# Notebook: a nanobody against valine–tRNA ligase

The target is valine–tRNA ligase from Acinetobacter populi; the sequence used may be a single domain of it.

Target: MRTNSISIRLIPKAELGRLQKDLNKIQKQHDQITTKLSNEGFVAKAPAAVVEGKKAKLAEFADQLAKIKANMEQIAAL

Starting nanobody, numbered sequentially along the chain shown: EVQLVESGGGLVQAGGSLRLSCVASGITVSNSFLAWYRQPPGNERDWVATIFSGVTIYADSVKGRFTVSRDNAKNTLYLQMNSLEPEDTATYYCWDDRNLIWGQGTLVTVSS

Predicted structure:
């Protein structure tokens, strides 16, 4: 039995599914950079600017992950 | 230090069941944002299920067959896998989205 006494909003399960797909995409990009920066050979040989650029991109992806997660948590609380 | 340790993998015949465990330390499972991923041999890691804020969501390929649960007293996340198919063969990983930490993985092999 369904209730219809609440304001119509985005369908929570479908929107959570969409956000999870976005999370998976960004997480893959974050993981690729984490793997690269964990490689001692790469870090020792690469120019400092390249290493710092990858660290900056890693921080950007971490921020994107946090925003997607926060949105998912808000939807779950409805 | 945050640590996730998966266990419970093994060889199982198609149609069988298996329960995976992910024991956590350095975090509290009950208020975490956790997920199961799997990596089939020679393929990329795929999302399986996520649990957060009292909600659990599943990939379409596992809906109705897999169930995530928690045991807060043991600080453990579970993945109950039923009606297993050969396509479920993979290394299964626990993921903590807040600390961005992977477990070491546990291998599940489903034979026909």
């Amino acid at each position: 039995m369904r209730t219809n006494s609440i304001s119509i909003r985005l369908i929570p399960k479908a929107e959570l599914g969409r956000l999870q797909k976005d999370l998976n995409k960004i997480q893959k990009q974050h993981d690729q950079i984490t793997t690269k920066l964990s490689n001692e050979g790469f870090v020792a040989k690469a120019p400092a600017a390249v290493v710092e650029g990858k660290k900056a991109k890693l921080a950007e992806f971490a921020d994107q992950l946090a925003k997607i997660k926060a949105n998912m948590e808000q939807i779950a609380a409805l | 230090e945050v640590q996730l340790v998966e266990s419970g993998g093994g060889l199982v015949q198609a149609g069988g069941s298996l329960r995976l465990s992910c024991v956590a330390s350095g975090i509290t499972v009950s208020n975490s944002f956790l997920a199961w991923y799997r990596q089939p041999p020679g393929n990329e890691r795929d999302w399986v299920a996520t649990i957060f804020s009292g909600v659990t969501i599943y990939a379409d390929s596992v809906k109705g067959r897999f169930t995530v649960s928690r045991d807060n007293a043991k600080n453990t996340l579970y993945l109950q896998m039923n009606s297993l198919e050969p396509e479920d063969t993979a290394t299964y990983y626990c993921w903590d989205d807040r600390n961005l930490i992977w477990g070491q993985g546990t291998l599940v092999t489903v034979s026909s």

Every structure and every binding outcome below is a computer prediction; nothing here was measured at the bench.

## 1. N31S and S53E

The first variant carries two mutations. N31, in CDR1, has no steady contact with the target. S53, in CDR2, makes only slight contact with the target's E73 and A76.

Summary line: N31S with S53E, and predicted binding to the target. Direction: downward, by a plain margin. The starting design remains the incumbent.

S31 still touches nothing, while E53 now sits near the target's E73, acid beside acid. Elsewhere, the binder's R45 gains a salt bridge with target D31. Repulsion between the two acids may outweigh that gain, though the pair does not isolate either mutation.

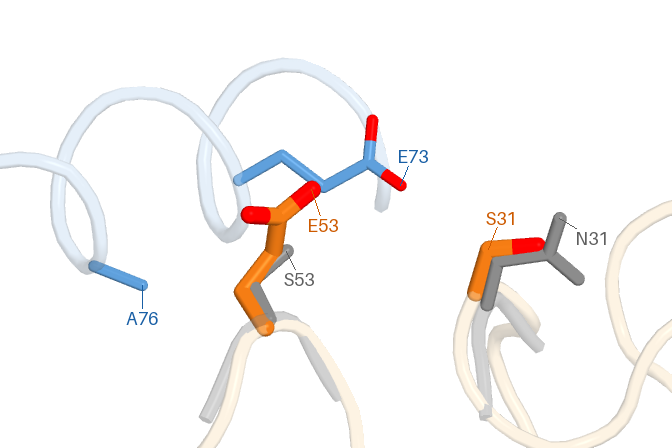
N31S and S53E near target E73 and A76, with the old side chains gray, the new ones orange and the target's residues blue. Dashes in these pictures mark polar contacts in a single prediction; the text goes by what most predictions agree on, which may be fewer bonds.

## 2. S53Y and L100V

S53 again starts from its light touch on target E73 and A76. L100, in CDR3, packs against the target's H30.

As for S53Y with L100V, the binder is predicted to end up binding far worse. The incumbent stays.

The model finds no placement reliable enough to read new contacts from. Y53 is much bulkier than serine and V100 is smaller than leucine, so either could disturb the fit; the contacts cannot say which.

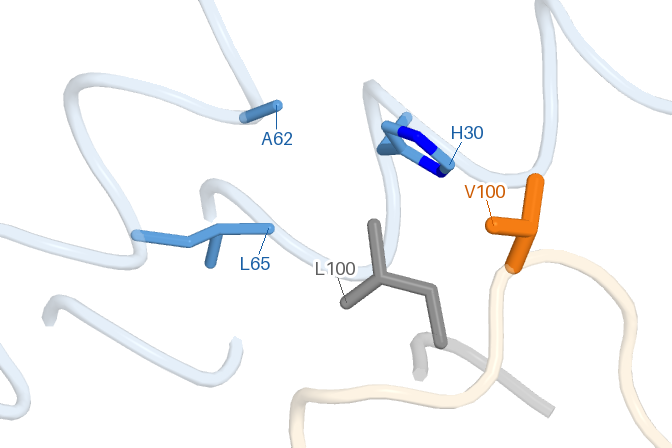
L100V, with target H30, A62 and L65 drawn.

## 3. D97S

D97, in CDR3, lies against the target's K69, an acid next to a base.

Comment attached to D97S: predicted to hurt binding, and by a large margin. The incumbent stays.

No trustworthy placement emerges for S97. Serine is smaller and has no charge to offer a lysine, so the likely loss in this background is the acid's attraction to K69.

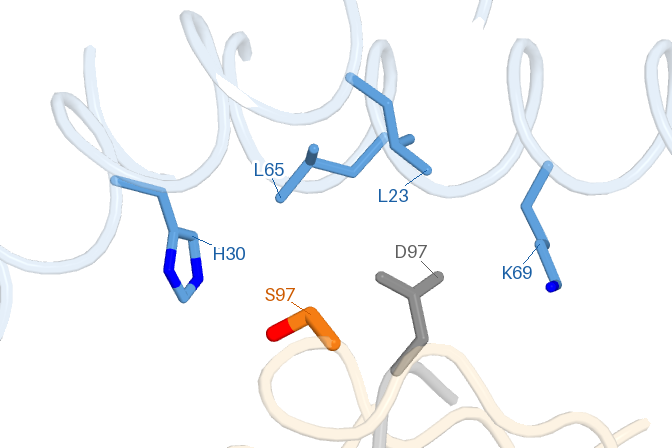
D97S, with target L23, H30, L65 and K69 drawn.

## 4. F52V and S53E

Two neighbors in CDR2 change together. F52 packs on target L16, M72, E73 and A76; S53 only grazes E73 and A76.

Predicted binding affinity following F52V with S53E turns out higher, by a plain margin. This variant becomes the incumbent, and both mutations are carried forward.

V52 keeps L16, E73 and A76 but gives up M72. E53 is again close to the like-charged E73, yet it now also packs on A76 and A77. V55 gains K13 and L16, and the backbone of D97 hydrogen-bonds to K69. In exchange, Y37 loses N24 and Q27, and W95 loses Q27. A smaller hydrophobic residue at 52 may let this loop settle more closely, but the two mutations share the credit.

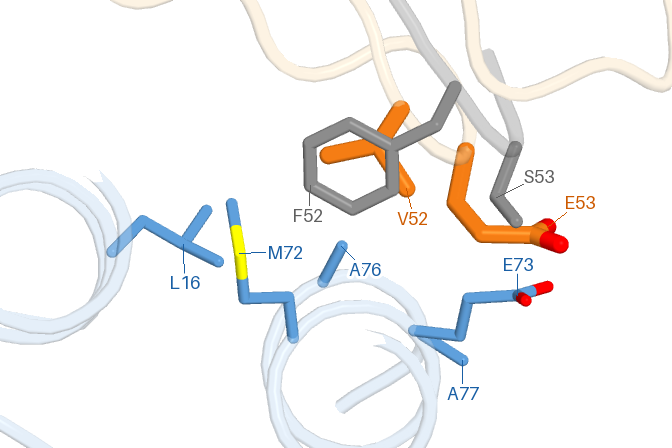
F52V and S53E, with target L16, M72, E73, A76 and A77 drawn.

## 5. D97T

In the new incumbent, D97 holds the target's K69 with a salt bridge, a backbone hydrogen bond and packing.

The D97T variant shows strongly reduced predicted binding to the target. The incumbent stays.

The model reaches no dependable placement. Threonine is polar but uncharged, so it cannot replace the salt bridge to K69, which is the probable cost here.

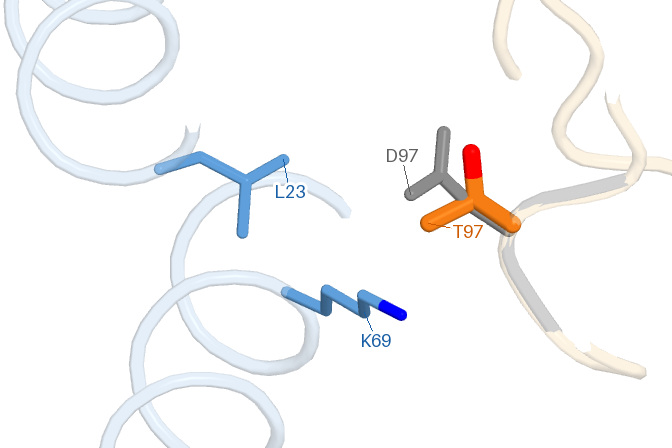
D97T laid onto the earlier design's pose, with target L23 and K69 drawn.

## 6. V52Y and L100F

V52 packs on target L16, E73 and A76. L100 now makes only a faint contact with K69.

V52Y with L100F probably impairs binding, and the predicted drop is large. The incumbent stays.

Neither new side chain can be placed with confidence. Both are large aromatics replacing smaller aliphatic residues, and crowding is a reasonable suspicion, but the pair leaves the blame undivided.

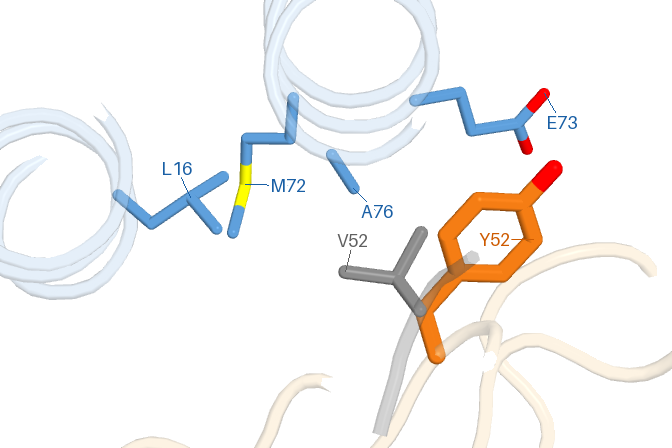
V52Y, with target L16, M72, E73 and A76 drawn.

## 7. T50Q

T50, in CDR2, hydrogen-bonds to the target's Q20.

Summary line: T50Q and predicted binding to the target. Direction: downward, by a large margin. The incumbent stays.

Q50 finds no steady partner, and the whole binder settles differently on the target. Glutamine can also hydrogen-bond, so polarity alone is not enough; its greater length probably does not suit this spot.

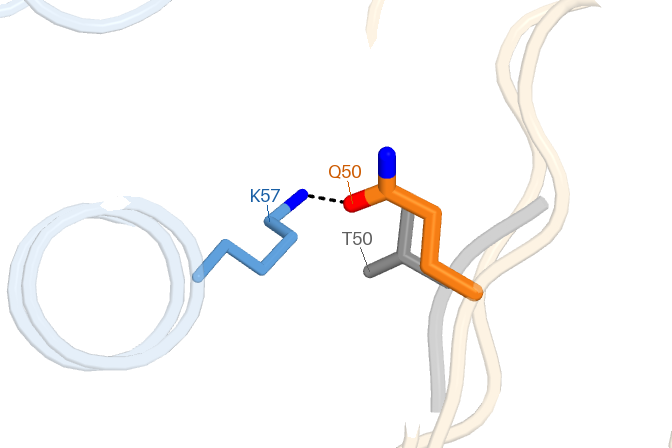
T50Q, the old binder laid onto the new pose, with target K57 drawn.

## 8. W95N

W95, in CDR3, has no steady target contact in the incumbent, having lost its earlier packing on Q27.

As for W95N, the binder is predicted to end up binding better, by a plain margin. It becomes the new incumbent, and N95 is carried forward.

N95 itself only brushes target K69. Around it, F33 gains packing on L23, E44 a hydrogen bond to Q32, and R45 a backbone hydrogen bond to K28. E53 is no longer close to E73, while V55 loses A76 and D97 loses its backbone hydrogen bond to K69. A small polar residue may simply suit this spot better than a large aromatic with nothing to pack against.

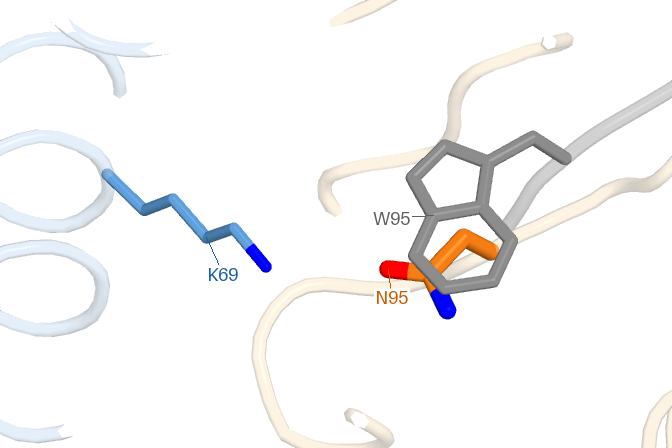
W95N, with target K69 drawn.

## 9. F33T and I57L

F33, in CDR1, packs on target L23, K69, M72 and E73. I57, in CDR2, packs on K13, L16 and Q20.

Comment attached to F33T with I57L: predicted to hurt binding badly. The incumbent stays.

No reliable placement is available. F33T swaps a large aromatic for a small polar residue, which plausibly costs packing; I57L is a milder change of shape, and its share is unknown.

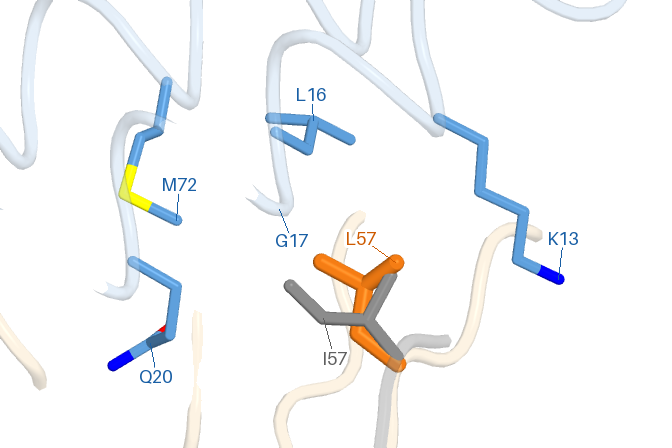
I57L laid onto the earlier design's pose, with target K13, L16, G17, Q20 and M72 drawn.

## 10. D97S

The mutation from trial 3 returns in a changed background. D97 still packs on target K69, but it also lies near the like-charged E73.

Predicted binding affinity following D97S turns out much lower. The incumbent stays.

Again the model offers no dependable placement. With L100 unchanged beside it, losing the acid near K69 seems to cost more than easing the tension with E73 returns.

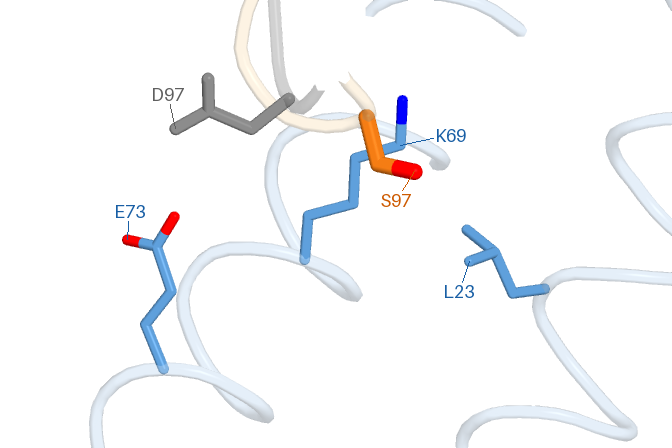
D97S laid onto the earlier design's pose, with target L23, K69 and E73 drawn.

## 11. I57Q and D97P

I57 packs on target K13, L16 and Q20; D97 packs on K69, with E73 close by.

The variant with I57Q and D97P shows far weaker predicted binding to the target. The incumbent stays.

Its placement is too uncertain to read. Q57 gives up a hydrophobic side chain near L16, and P97 gives up a charge near K69; either loss could contribute.

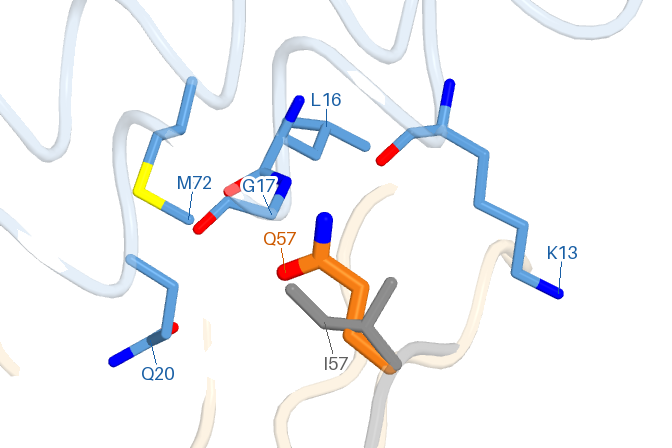
I57Q laid onto the earlier design's pose, with target K13, L16, G17, Q20 and M72 drawn.

## 12. E53S and D97T

E53 packs on target A76 and A77. D97 packs on K69 and lies near E73.

E53S with D97T probably impairs binding, by a plain predicted margin. The incumbent stays.

The binder shifts to a different placement. S53 now packs on target S38, while T97 packs on H30 and forms a backbone hydrogen bond to Q27. The contacts with A76, A77 and K69 are gone from these positions, which may explain the loss, though not which mutation drives it.

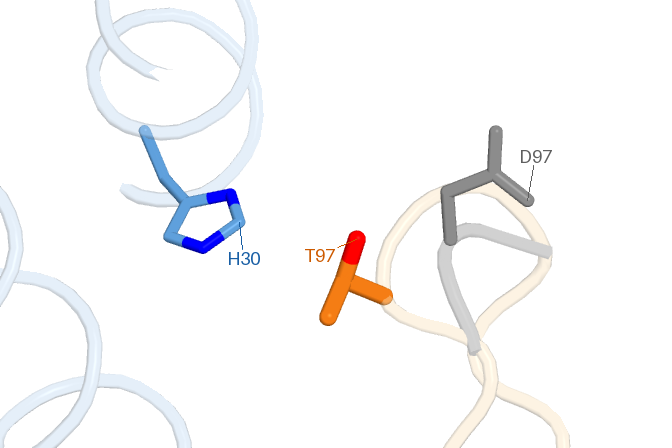
D97T, the old binder laid onto the new pose, with target H30 drawn.

## 13. R98K

R98, in CDR3, has no steady target contact in the incumbent.

Summary line: R98K and predicted binding to the target. Direction: none. The incumbent stays.

K98 touches nothing steadily either; the one gain is D97 packing on target E73. Both side chains are positively charged and neither is engaged, so a near-neutral result is unsurprising.

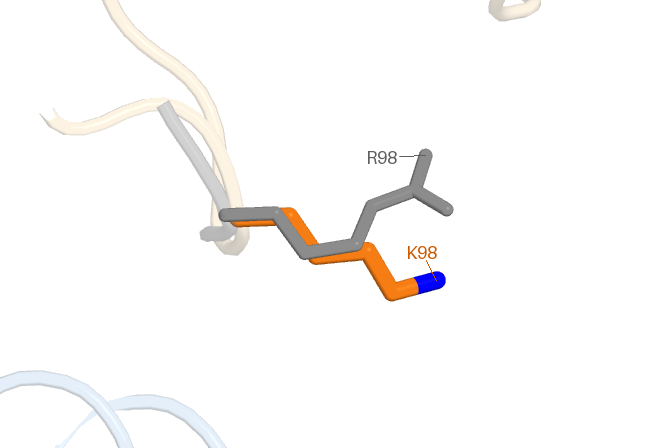
R98K, where no target residue is close enough to be drawn.

## 14. F33I and I57W

F33 packs on target L23, K69, M72 and E73; I57 packs on K13, L16 and Q20.

As for F33I with I57W, the binder is predicted to end up binding far worse. The incumbent stays.

The placement changes. I33 now packs on target G17 and R18, and W57 packs on M72, E73 and A76 with a hydrogen bond to Q20. Both replacements are hydrophobic, so size and shape seem to matter too, but the pair does not separate them.

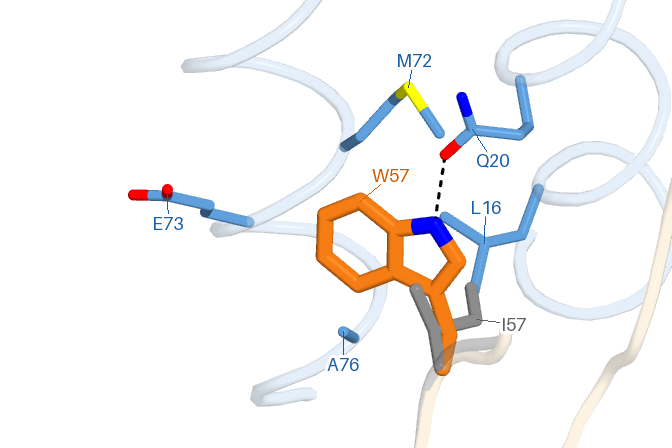
I57W, the old binder laid onto the new pose, with target L16, Q20, M72, E73 and A76 drawn.

## 15. D97S and L100A

D97 packs on target K69 near the like-charged E73. L100 packs on H30 and A62.

Comment attached to D97S with L100A: predicted to help binding, by a plain margin. This variant becomes the incumbent, carrying both mutations.

S97 packs on K69 and adds a backbone hydrogen bond to it, while A100 only skims K69. R98 gains a salt bridge with E73, though E53 is again near that acid. F33 loses L23, and D96 loses its backbone hydrogen bond to K69. Replacing an acid near E73 while R98 pairs with it may improve the charge balance. D97S alone is predicted to fail, so L100A appears to matter, but the contacts do not show why.

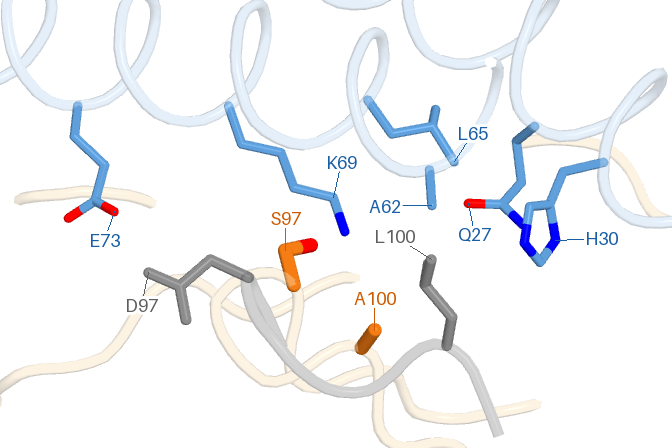
D97S and L100A, with target Q27, H30, A62, L65, K69 and E73 drawn.

## 16. E53Y and I57S

E53 packs on target A76 and A77 despite its closeness to E73. I57 packs on K13, L16 and Q20.

Predicted binding affinity following E53Y with I57S turns out far lower. The incumbent stays.

No reliable placement results. S57 is too small and polar to replace isoleucine's packing, a likely cost, while the effect of Y53 cannot be separated.

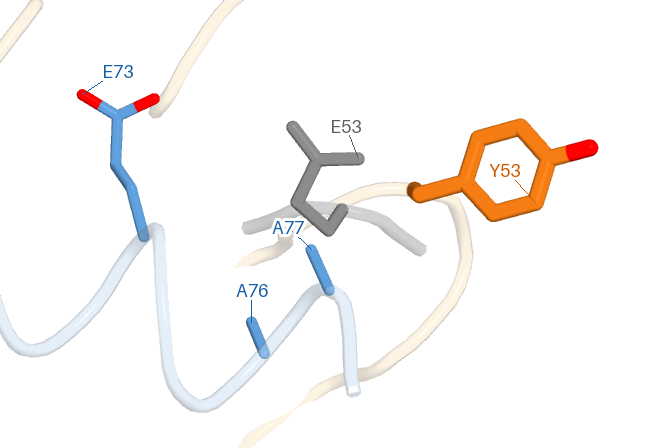
E53Y laid onto the earlier design's pose, with target E73, A76 and A77 drawn.

## 17. V52S

V52 packs on target L16, E73 and A76.

The V52S variant shows greatly reduced predicted binding to the target. The incumbent stays.

S52 barely reaches A76, and neighboring E53 loses its packing on A76 and A77 along with its closeness to E73. Serine lacks valine's hydrophobic surface, which probably anchors this part of CDR2.

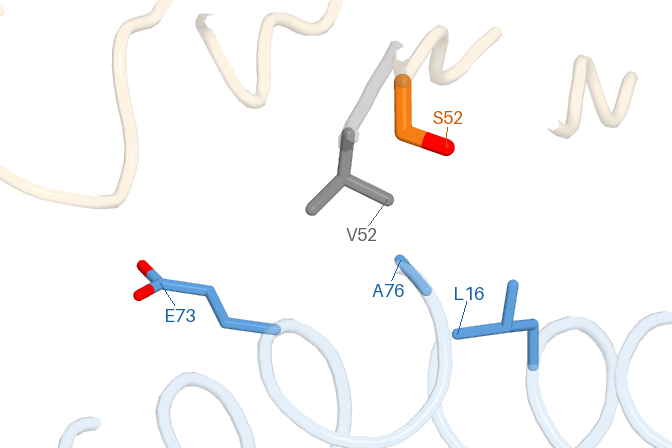
V52S, with target L16, E73 and A76 drawn.

## 18. E53S

E53 packs on target A76 and A77, with E73 nearby.

E53S probably impairs binding, and the predicted loss is large. The incumbent stays.

The binder again adopts a different placement, with S53 packing on target S38. Serine is too short to replace glutamate's packing, which seems to be worth more than the strain of sitting near E73.

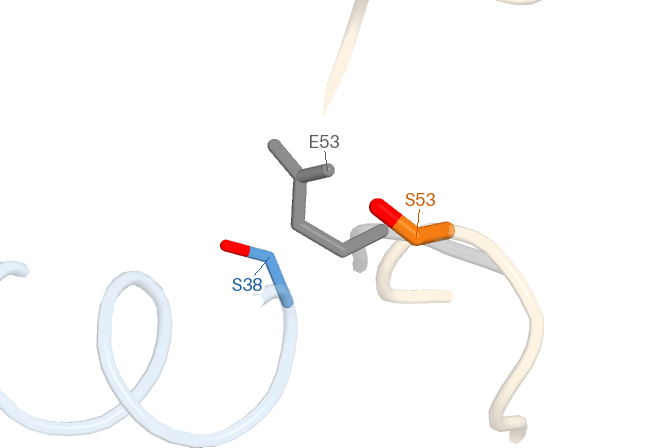
E53S, the old binder laid onto the new pose, with target S38 drawn.

## The best design and what this target wants

The best design is the incumbent from trial 15, with F52V, S53E, W95N, D97S and L100A. Its predicted binding is far better than the starting design's.

Final nanobody: EVQLVESGGGLVQAGGSLRLSCVASGITVSNSFLAWYRQPPGNERDWVATIVEGVTIYADSVKGRFTVSRDNAKNTLYLQMNSLEPEDTATYYCNDSRNAIWGQGTLVTVSS

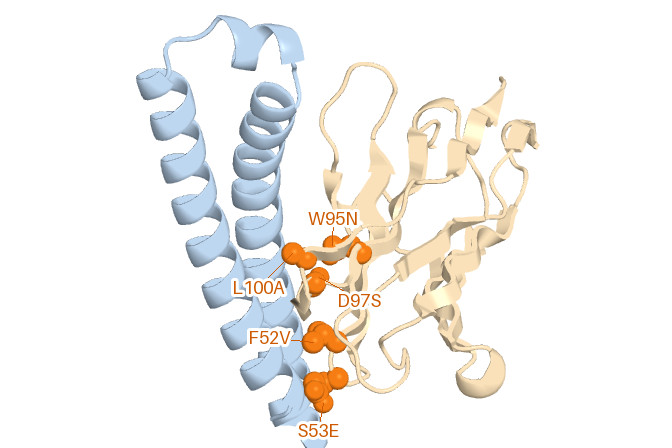
The whole final complex, target pale blue and binder pale orange, with the side chains that differ from the start as orange spheres.

The predictions favor a compact CDR2 surface against target helices. Position 52 wants a small hydrophobic residue: valine packs on L16, E73 and A76, and serine alone loses heavily. Position 50 wants a short side chain that hydrogen-bonds to Q20; glutamine fails there. At 53, glutamate is favored alongside V52 for its packing on A76 and A77, even with E73 close. It did not help beside F52 and S31.

F33 and I57 are best kept. F33 packs on K69, M72 and E73, and I57 on K13, L16 and Q20. Every replacement tried there is predicted to lose heavily, but always within a pair, so their separate worth is unproven.

In CDR3, treat 97 and 100 together. Replacing D97 without also changing L100 is predicted to lose each time, whereas S97 with A100 gains. Asparagine is favored over tryptophan at 95. R98 can pair with E73 in the final design; lysine was neutral earlier, before that salt bridge existed, so it remains untested there.

The framework contributes too, with R45 bridging to D31, D46 to K28, and W47 packing on Q20 and N24, though none of these was varied. What to avoid is polar replacement of V52, a longer side chain at 50, and loss of E53's packing.